Minibinder substitutions against a Treponema hemerythrin-like protein

The target was a hemerythrin-like metal-binding protein from Treponema, possibly a single domain of it.

Target sequence: MVLYSVSKGISLDDIRKEKKFVEWDSKFEMGIEKIDSQHKKLVELCDGLYKKIMETRADSSSDWHESMKGALKECADYVLVHFRDEETLMKAAGFPALAEHKRSHEMFTKKVVETVKSFSELSITDAIQFVRFLHEWIFTHIAHEDKLFAKPCRDYISERESLGEPFSF

Starting binder sequence: NSRVRFARIFAVLLADVFEARMKQIAKEGKMSEKEMEKRIERFQKIFDETFALVDKENPDFKKINRLLDELENMLRELERVLAQ

Folding the sequences together gives this model.
């Protein structure tokens, strides 16, 4: 047995009992219902990737590769739908920094595609590192970059509704 | 604090995987007992430092992330041993 922490009275067993790796924080809400729902789903998918690693962590069998590959692909597919919807709204609203925001999406997408392409050769450590990368990116993106378009896009949606021409994704 | 909570859970995950890999290395005879003790001591030291930083009122997440990187690299080293 390698690891004990007794500082502050926190036991490792209590930490291992945590059922949520990643949790939604209401501070992330943008006030755009579809986007907020998609952000909540991304948090759920990220949490699911962590749980998948915990389920297969002790075995380097082909079953863990197939399981992780499927979960990662599900997350990647949803992220792409989410990016398309954000970019559609930002374009319709005339958001001035759309090109910059889209470049952020493209850089992330490139990293995901590269990971999926190499997945048959990935170790469990590679999967762990990718889930950490995904978590940090999602929360940085939601907490900072997406906030920049929140007000302009809310204003656009409200204006469309007042004109009787509601925006639809 | 979600960043603190994540760091604790993630460090414990890394520790669990490290222990599993060390047991496998011992079973396969791929590392001397003295070498295994050195790696365990190094991992424990970095793990304890990570938790000490996470437990502070104003955690230095830049340093915490660097320590997590070190723990991840130690796992990758064990994987290379197992692949031989």

All structures and binding effects described here came from computational prediction, and none was measured.

Round 1 introduced I9G and F10Y into the first helix of the binder, and the pair was predicted to boost binding. I9 had packed against target I15, E18, F21 and Y50. Glycine gave up that packing, but the backbone at both substituted positions now hydrogen bonded to target Y50. Y10 kept the contacts that F10 had made with target I128 and R132. Removing the branched side chain may have let Y50 reach the helix backbone, although neither substitution was tested alone. This design became the parent sequence.

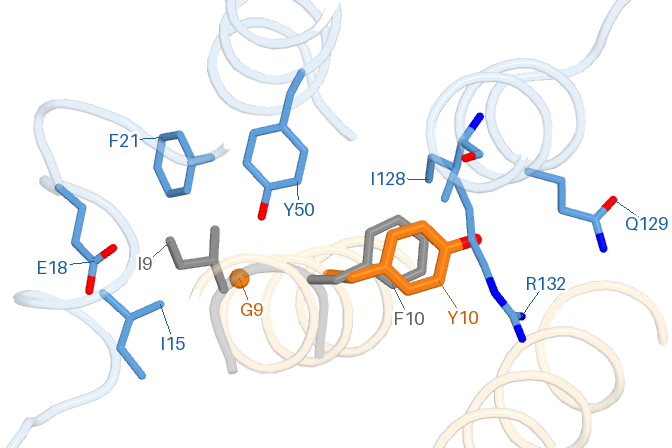
I9G and F10Y near target I15, F21, Y50, I128 and R132, with old side chains in gray, new ones in orange and target residues in blue. Dashes in these pictures mark polar contacts in a single prediction; a bond that most other predictions lack is treated as absent in the text.

Round 2 added S2H and L68F, and predicted affinity rose. S2, at the start of the first helix, had only grazed target F21, E23 and F139, whereas H2 packed against F139. In the third helix, F68 lay against target R132 as L68 had. Both substitutions supplied a flat ring, which can suit a phenylalanine or the face of an arginine, so either could have contributed. Binder V17 also gained a contact with target I128. Both substitutions were carried into the parent sequence.

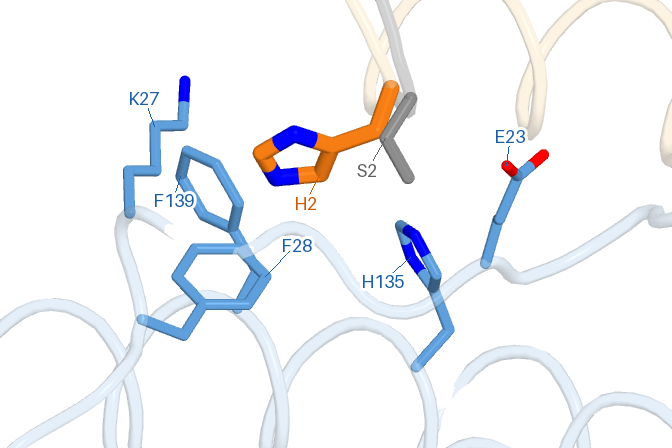
S2H with target E23, F28, H135 and F139.

Round 3 tried E19M and M22I, which left predicted binding about the same. Both positions lay in the first helix, where they had packed against M1 at the target's N terminus. M19 only brushed that residue, and I22 had no consistent contact with the target. These contacts with the end of a chain therefore seemed to contribute little. The parent sequence was kept.

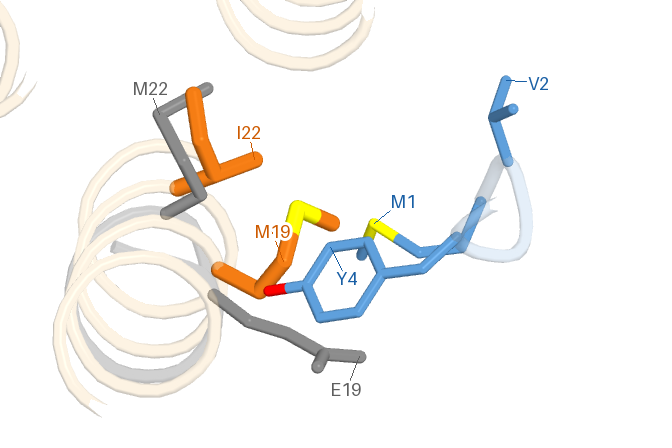
E19M and M22I with target M1, V2 and Y4.

In round 4, V17T and R76K made no appreciable difference to the score. T17, in the first helix, still packed against target I128 but lost I124. In the third helix, R76 had hydrogen bonded to target S123 and Q129, packed against T125 and formed a salt bridge with D126. K76 kept only the T125 and Q129 contacts. A long, positively charged side chain appeared adequate here even without the salt bridge, but neither substitution was retained.

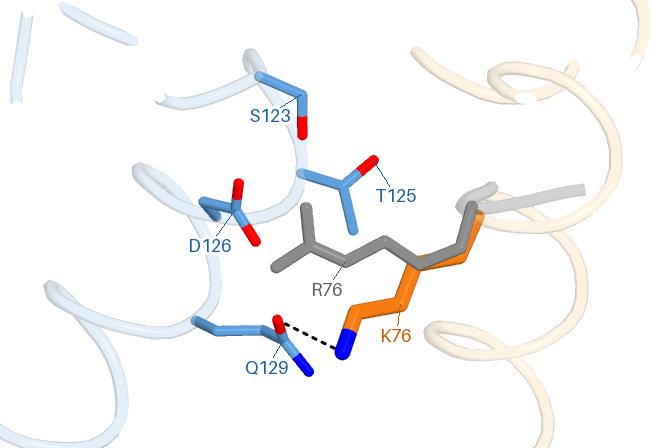
R76K with target S123, T125, D126 and Q129.

Round 5 combined A15R with E19M, and predicted binding was essentially unchanged. A15, in the first helix, had scarcely reached target L3. R15 packed against target L12 but brought its positive charge close to target R16, so added packing and repulsion may have offset each other. M19 again made only marginal contact with the target's N terminus. The parent sequence stayed as it was.

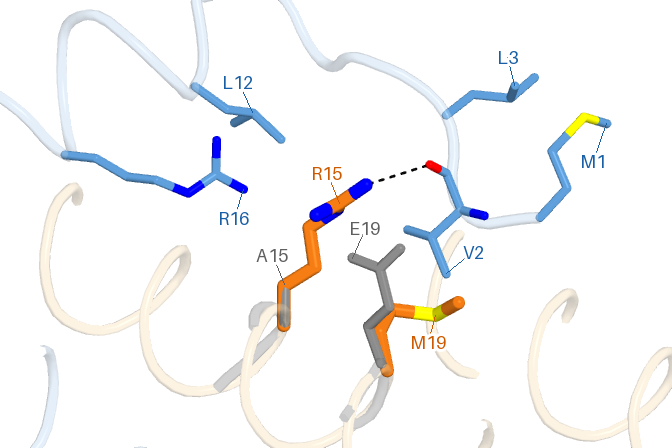
A15R and E19M with target M1, V2, L3, L12 and R16.

With V17T and R21Q in round 6, predicted affinity held roughly steady. T17 once more kept target I128 and lost I124, suggesting that a polar residue of valine's shape was tolerated. R21, a turn further along the helix, had only skimmed target R57, A58 and I124, and Q21 was similarly peripheral beside I124 and T125. The substitutions were not carried forward.

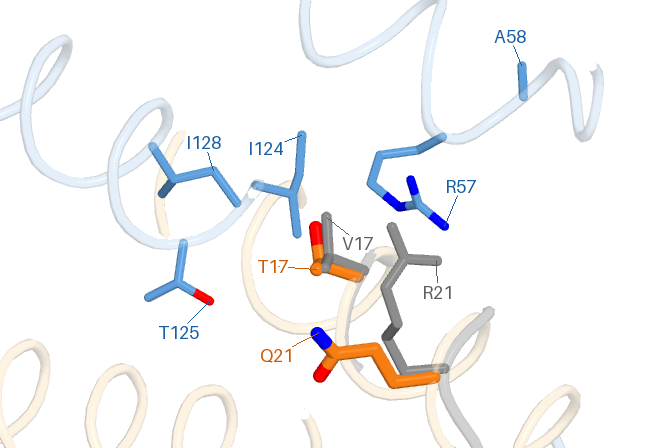
V17T and R21Q with target R57, A58, I124, T125 and I128.

Round 7 tested F6D and R76S, which were predicted to diminish binding. F6, in the first helix, had sat among target F21, V22, V131, R132 and H135. D6 hydrogen bonded to and packed against H135 but lost the rest, as might be expected of a small charged group on a largely nonpolar surface. S76 was too short for the polar contacts of R76 and hardly reached target T125. The backbone hydrogen bond from binder G9 to target Y50 also disappeared. Either substitution could have been responsible, and both were discarded.

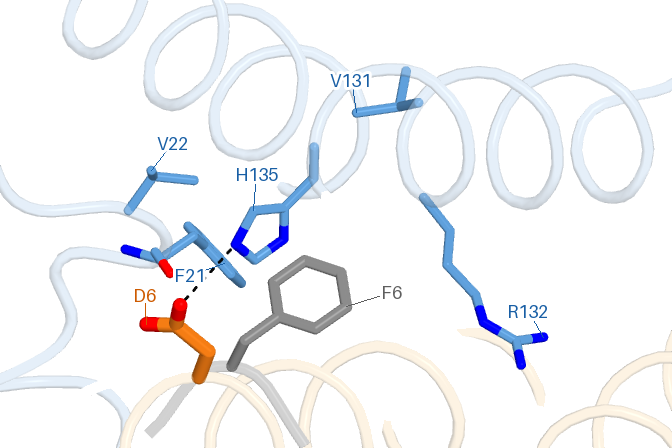
F6D with target F21, V22, V131, R132 and H135.

F6M and E19L, in round 8, gave a design inferior to the parent sequence by the score. M6 kept target V22 and H135 but lost F21, V131 and R132. L19 packed against target L3 in place of M1. Binder Y10 picked up other contacts but lost a hydrogen bond it had made to the backbone of target I128 in the parent sequence. Since position 19 had tolerated methionine, the missing ring at position 6 was the likelier cause, suggesting that hydrophobicity alone was not enough there. The pair was dropped.

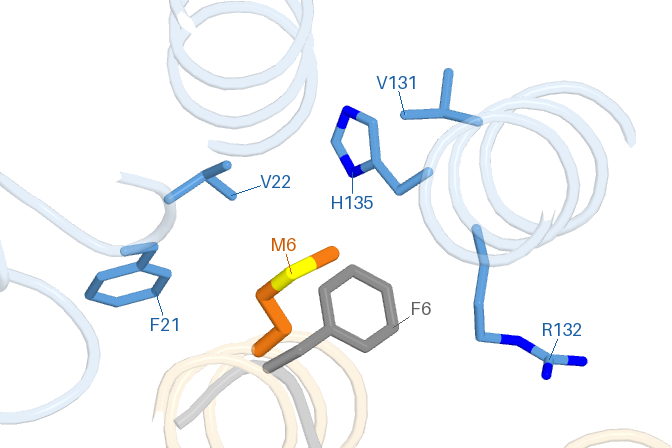
F6M with target F21, V22, V131, R132 and H135.

In round 9, V12S and E19W were introduced and predicted affinity fell. V12, in the first helix, had packed against target I15 and R16, while the smaller, polar S12 retained only I15. Binder R8 also lost its contact with I15. W19 spread over target M1, V2 and L3. That wider coverage of the N terminus may have been worth less than the packing lost against the target helix, though a penalty from the tryptophan itself could not be excluded. Neither substitution was kept.

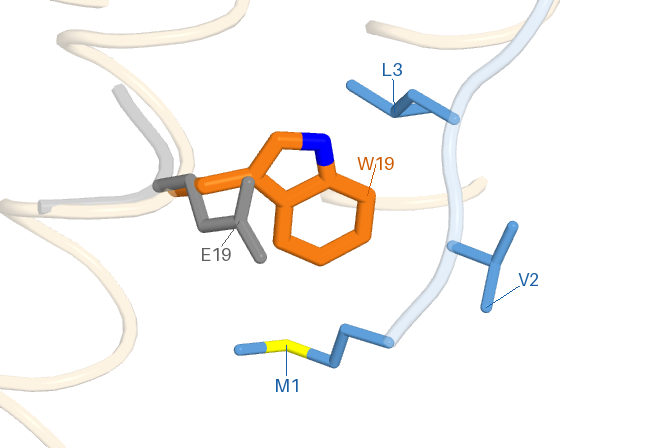
E19W with target M1, V2 and L3.

Round 10 paired R5Q with E79A, and predicted binding was greatly reduced. R5, in the first helix, had formed salt bridges with target E18 and E23. The neutral Q5 kept a hydrogen bond to the backbone of target K20 and packed against E23, but could form neither bridge. In the third helix, E79 had hydrogen bonded to target S123 and to both the side chain and backbone of T125, whereas A79 made no lasting contact. Two separate polar anchors had apparently been weakened at once, and their shares of the effect were unresolved. The parent sequence was retained.

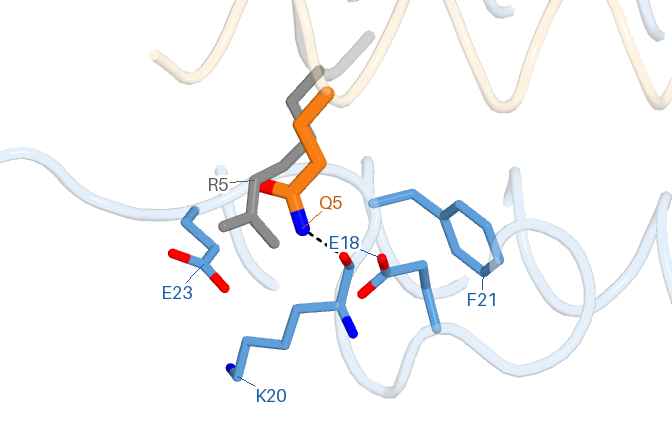
R5Q with target E18, K20, F21 and E23.

Round 11 made F51Y and F68Y, a combination predicted to diminish binding. F51, in the second helix, had packed against target S7 and I15, and Y51 kept only I15. Y68 still lay against target R132. Neither new hydroxyl gained a hydrogen bond to the target, so a cost of partly burying them was possible, but the small changes in contacts did not clearly explain the result. Both phenylalanines stayed in the parent sequence.

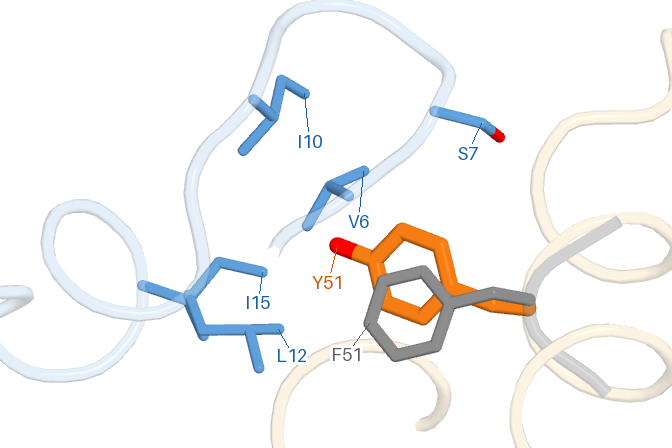
F51Y with target V6, S7, I10, L12 and I15.

D55N and E79K followed in round 12, and predicted affinity fell sharply. D55, in the second helix, had hydrogen bonded to target S7 and the backbone of K8. N55 lost both bonds and packed against target I10 instead. K79 touched target S123 but made none of the hydrogen bonds of E79. Carboxylates are good acceptors for hydroxyl and backbone NH groups, a role that asparagine fills more weakly and lysine cannot fill, which plausibly accounted for the decline. The pair was rejected.

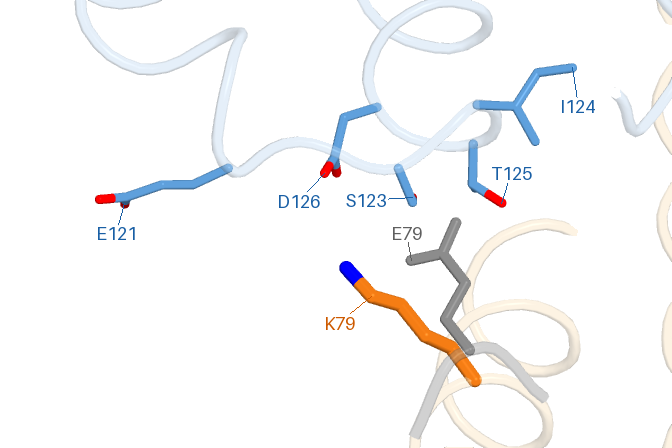
E79K with target E121, S123, T125 and D126.

Round 13 tested L14F and D69W, and the design was far inferior by the score. F14, in the first helix, packed against target I128, which L14 had hardly contacted. In the third helix, D69 had formed a salt bridge with target R132, while W69 only grazed it. Binder Y10 lost its bond to the I128 backbone, and binder L13 lost target Y50. The missing salt bridge, crowding by the larger rings, or both could have been at fault. Neither substitution was adopted.

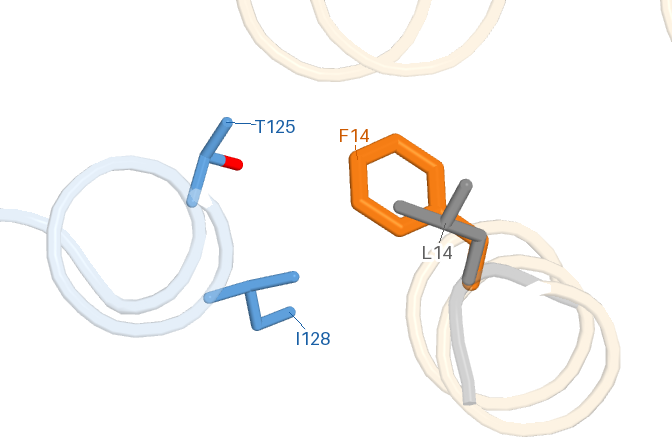
L14F with target T125 and I128.

In round 14, L13F and D55E were predicted to diminish binding severely. L13, in the first helix, had fitted among target Y50, I53, M54 and I128. F13 kept all but Y50, and binder V17 lost target I124. E55 preserved the negative charge but, like N55, exchanged the hydrogen bonds to target S7 and K8 for packing against I10. This suggested that the length of aspartate mattered along with its charge, although a poor fit of F13 may also have contributed. The parent sequence was unchanged.

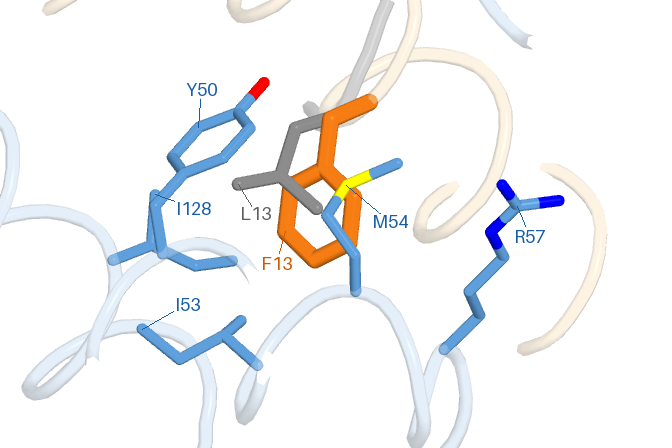
L13F with target Y50, I53, M54, R57 and I128.

Round 15 brought in F6S and R76Q, and predicted binding was much reduced. S6 hydrogen bonded to the backbone of target F21 but lost all the packing of F6. Q76 still packed against target T125 and hydrogen bonded to D126, without the salt bridge or the bonds to S123 and Q129. Binder G9 and Y10 also lost their hydrogen bonds to the target. As in round 7, a new polar contact at position 6 did not appear to replace the ring, though position 76 again changed with it. Both substitutions were set aside.

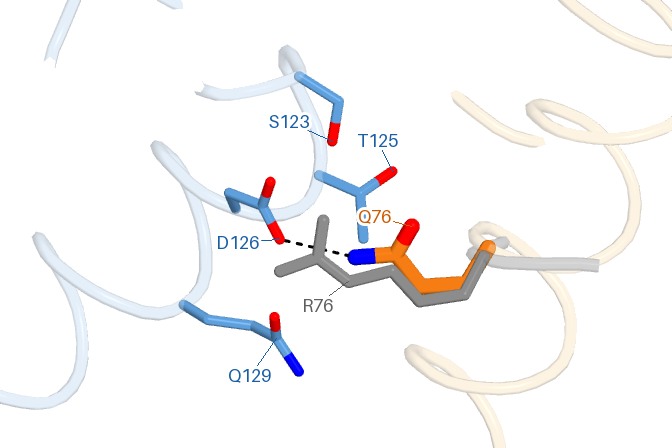
R76Q with target S123, T125, D126 and Q129.

With F47H and F51N in round 16, predicted affinity fell. These neighboring rings on the second helix had covered target L12, and target S7 and I15, respectively. H47 only brushed target V6, and N51 made no persistent contact. Polar side chains were probably poor partners for the aliphatic surface of L12 and I15. The pair was not kept.

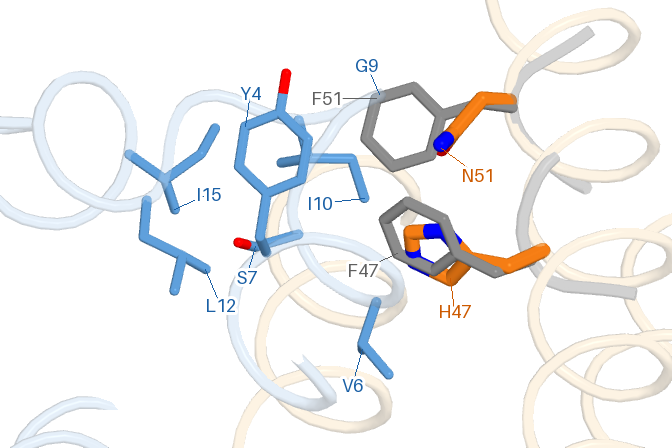
F47H and F51N with target V6, S7, I10, L12 and I15.

Round 17 tried R8K and L75P, and predicted binding was reduced. K8, in the first helix of the binder, packed against target I15 just as R8 had. L75 had been only lightly in touch with target T125 and I128, and P75 remained marginal, so the direct contacts explained little. Proline may have distorted the third helix between binder E72 and R76, consistent with R76 losing its hydrogen bond to target S123. The parent sequence was retained.

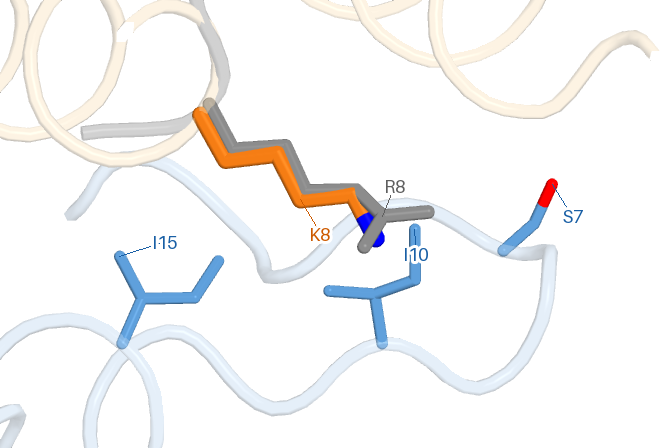
R8K with target S7, I10 and I15.

The best design overall was the parent sequence established in round 2, carrying S2H, I9G, F10Y and L68F. It was far superior to the starting design by the score, and its interface was predicted with confidence.

Final binder sequence: NHRVRFARGYAVLLADVFEARMKQIAKEGKMSEKEMEKRIERFQKIFDETFALVDKENPDFKKINRLFDELENMLRELERVLAQ

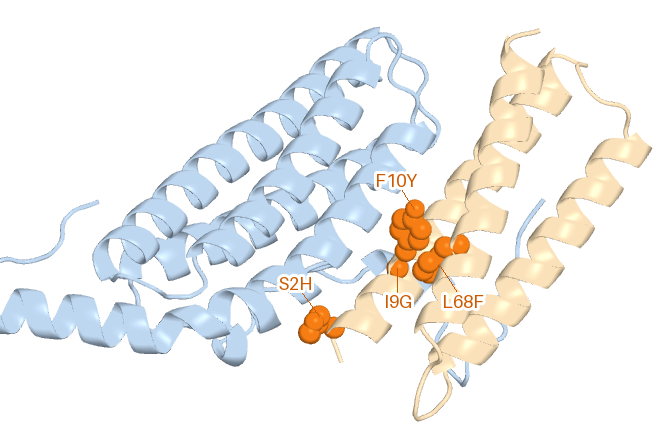
The final complex, with the target in pale blue, the binder in pale orange and side chains that differ from the start as orange spheres.

Substitutions were always made in pairs, so preferences at single positions remained inferences. Along the first helix, the predictions favored an aromatic ring at binder position 6 against target F21, V22 and H135, and glycine at 9 with tyrosine at 10 beside target Y50 and I128. They also favored moderately sized aliphatic residues at 12 and 13, facing target I15 and the Y50, I53 and M54 patch. Phenylalanines at binder 47 and 51 suited target L12 and I15, while H2 and F68 together suited target F139 and R132.

Around this packing, the predictions favored arginine at binder position 5 for target E18 and E23, aspartate at 55 for target S7 and K8, and glutamate at 79 for target S123 and T125. Target R132 was met by binder D69 and by E72, which was never varied, and position 76 accepted arginine or lysine. Positions 15, 17, 19, 21 and 22 tolerated some change without predicted gain. The predictions argued against removing the charged anchors, even replacing D55 with a close relative, and against polar replacements for F6, F47 or F51, larger rings at 13 or 14, and proline within the third helix.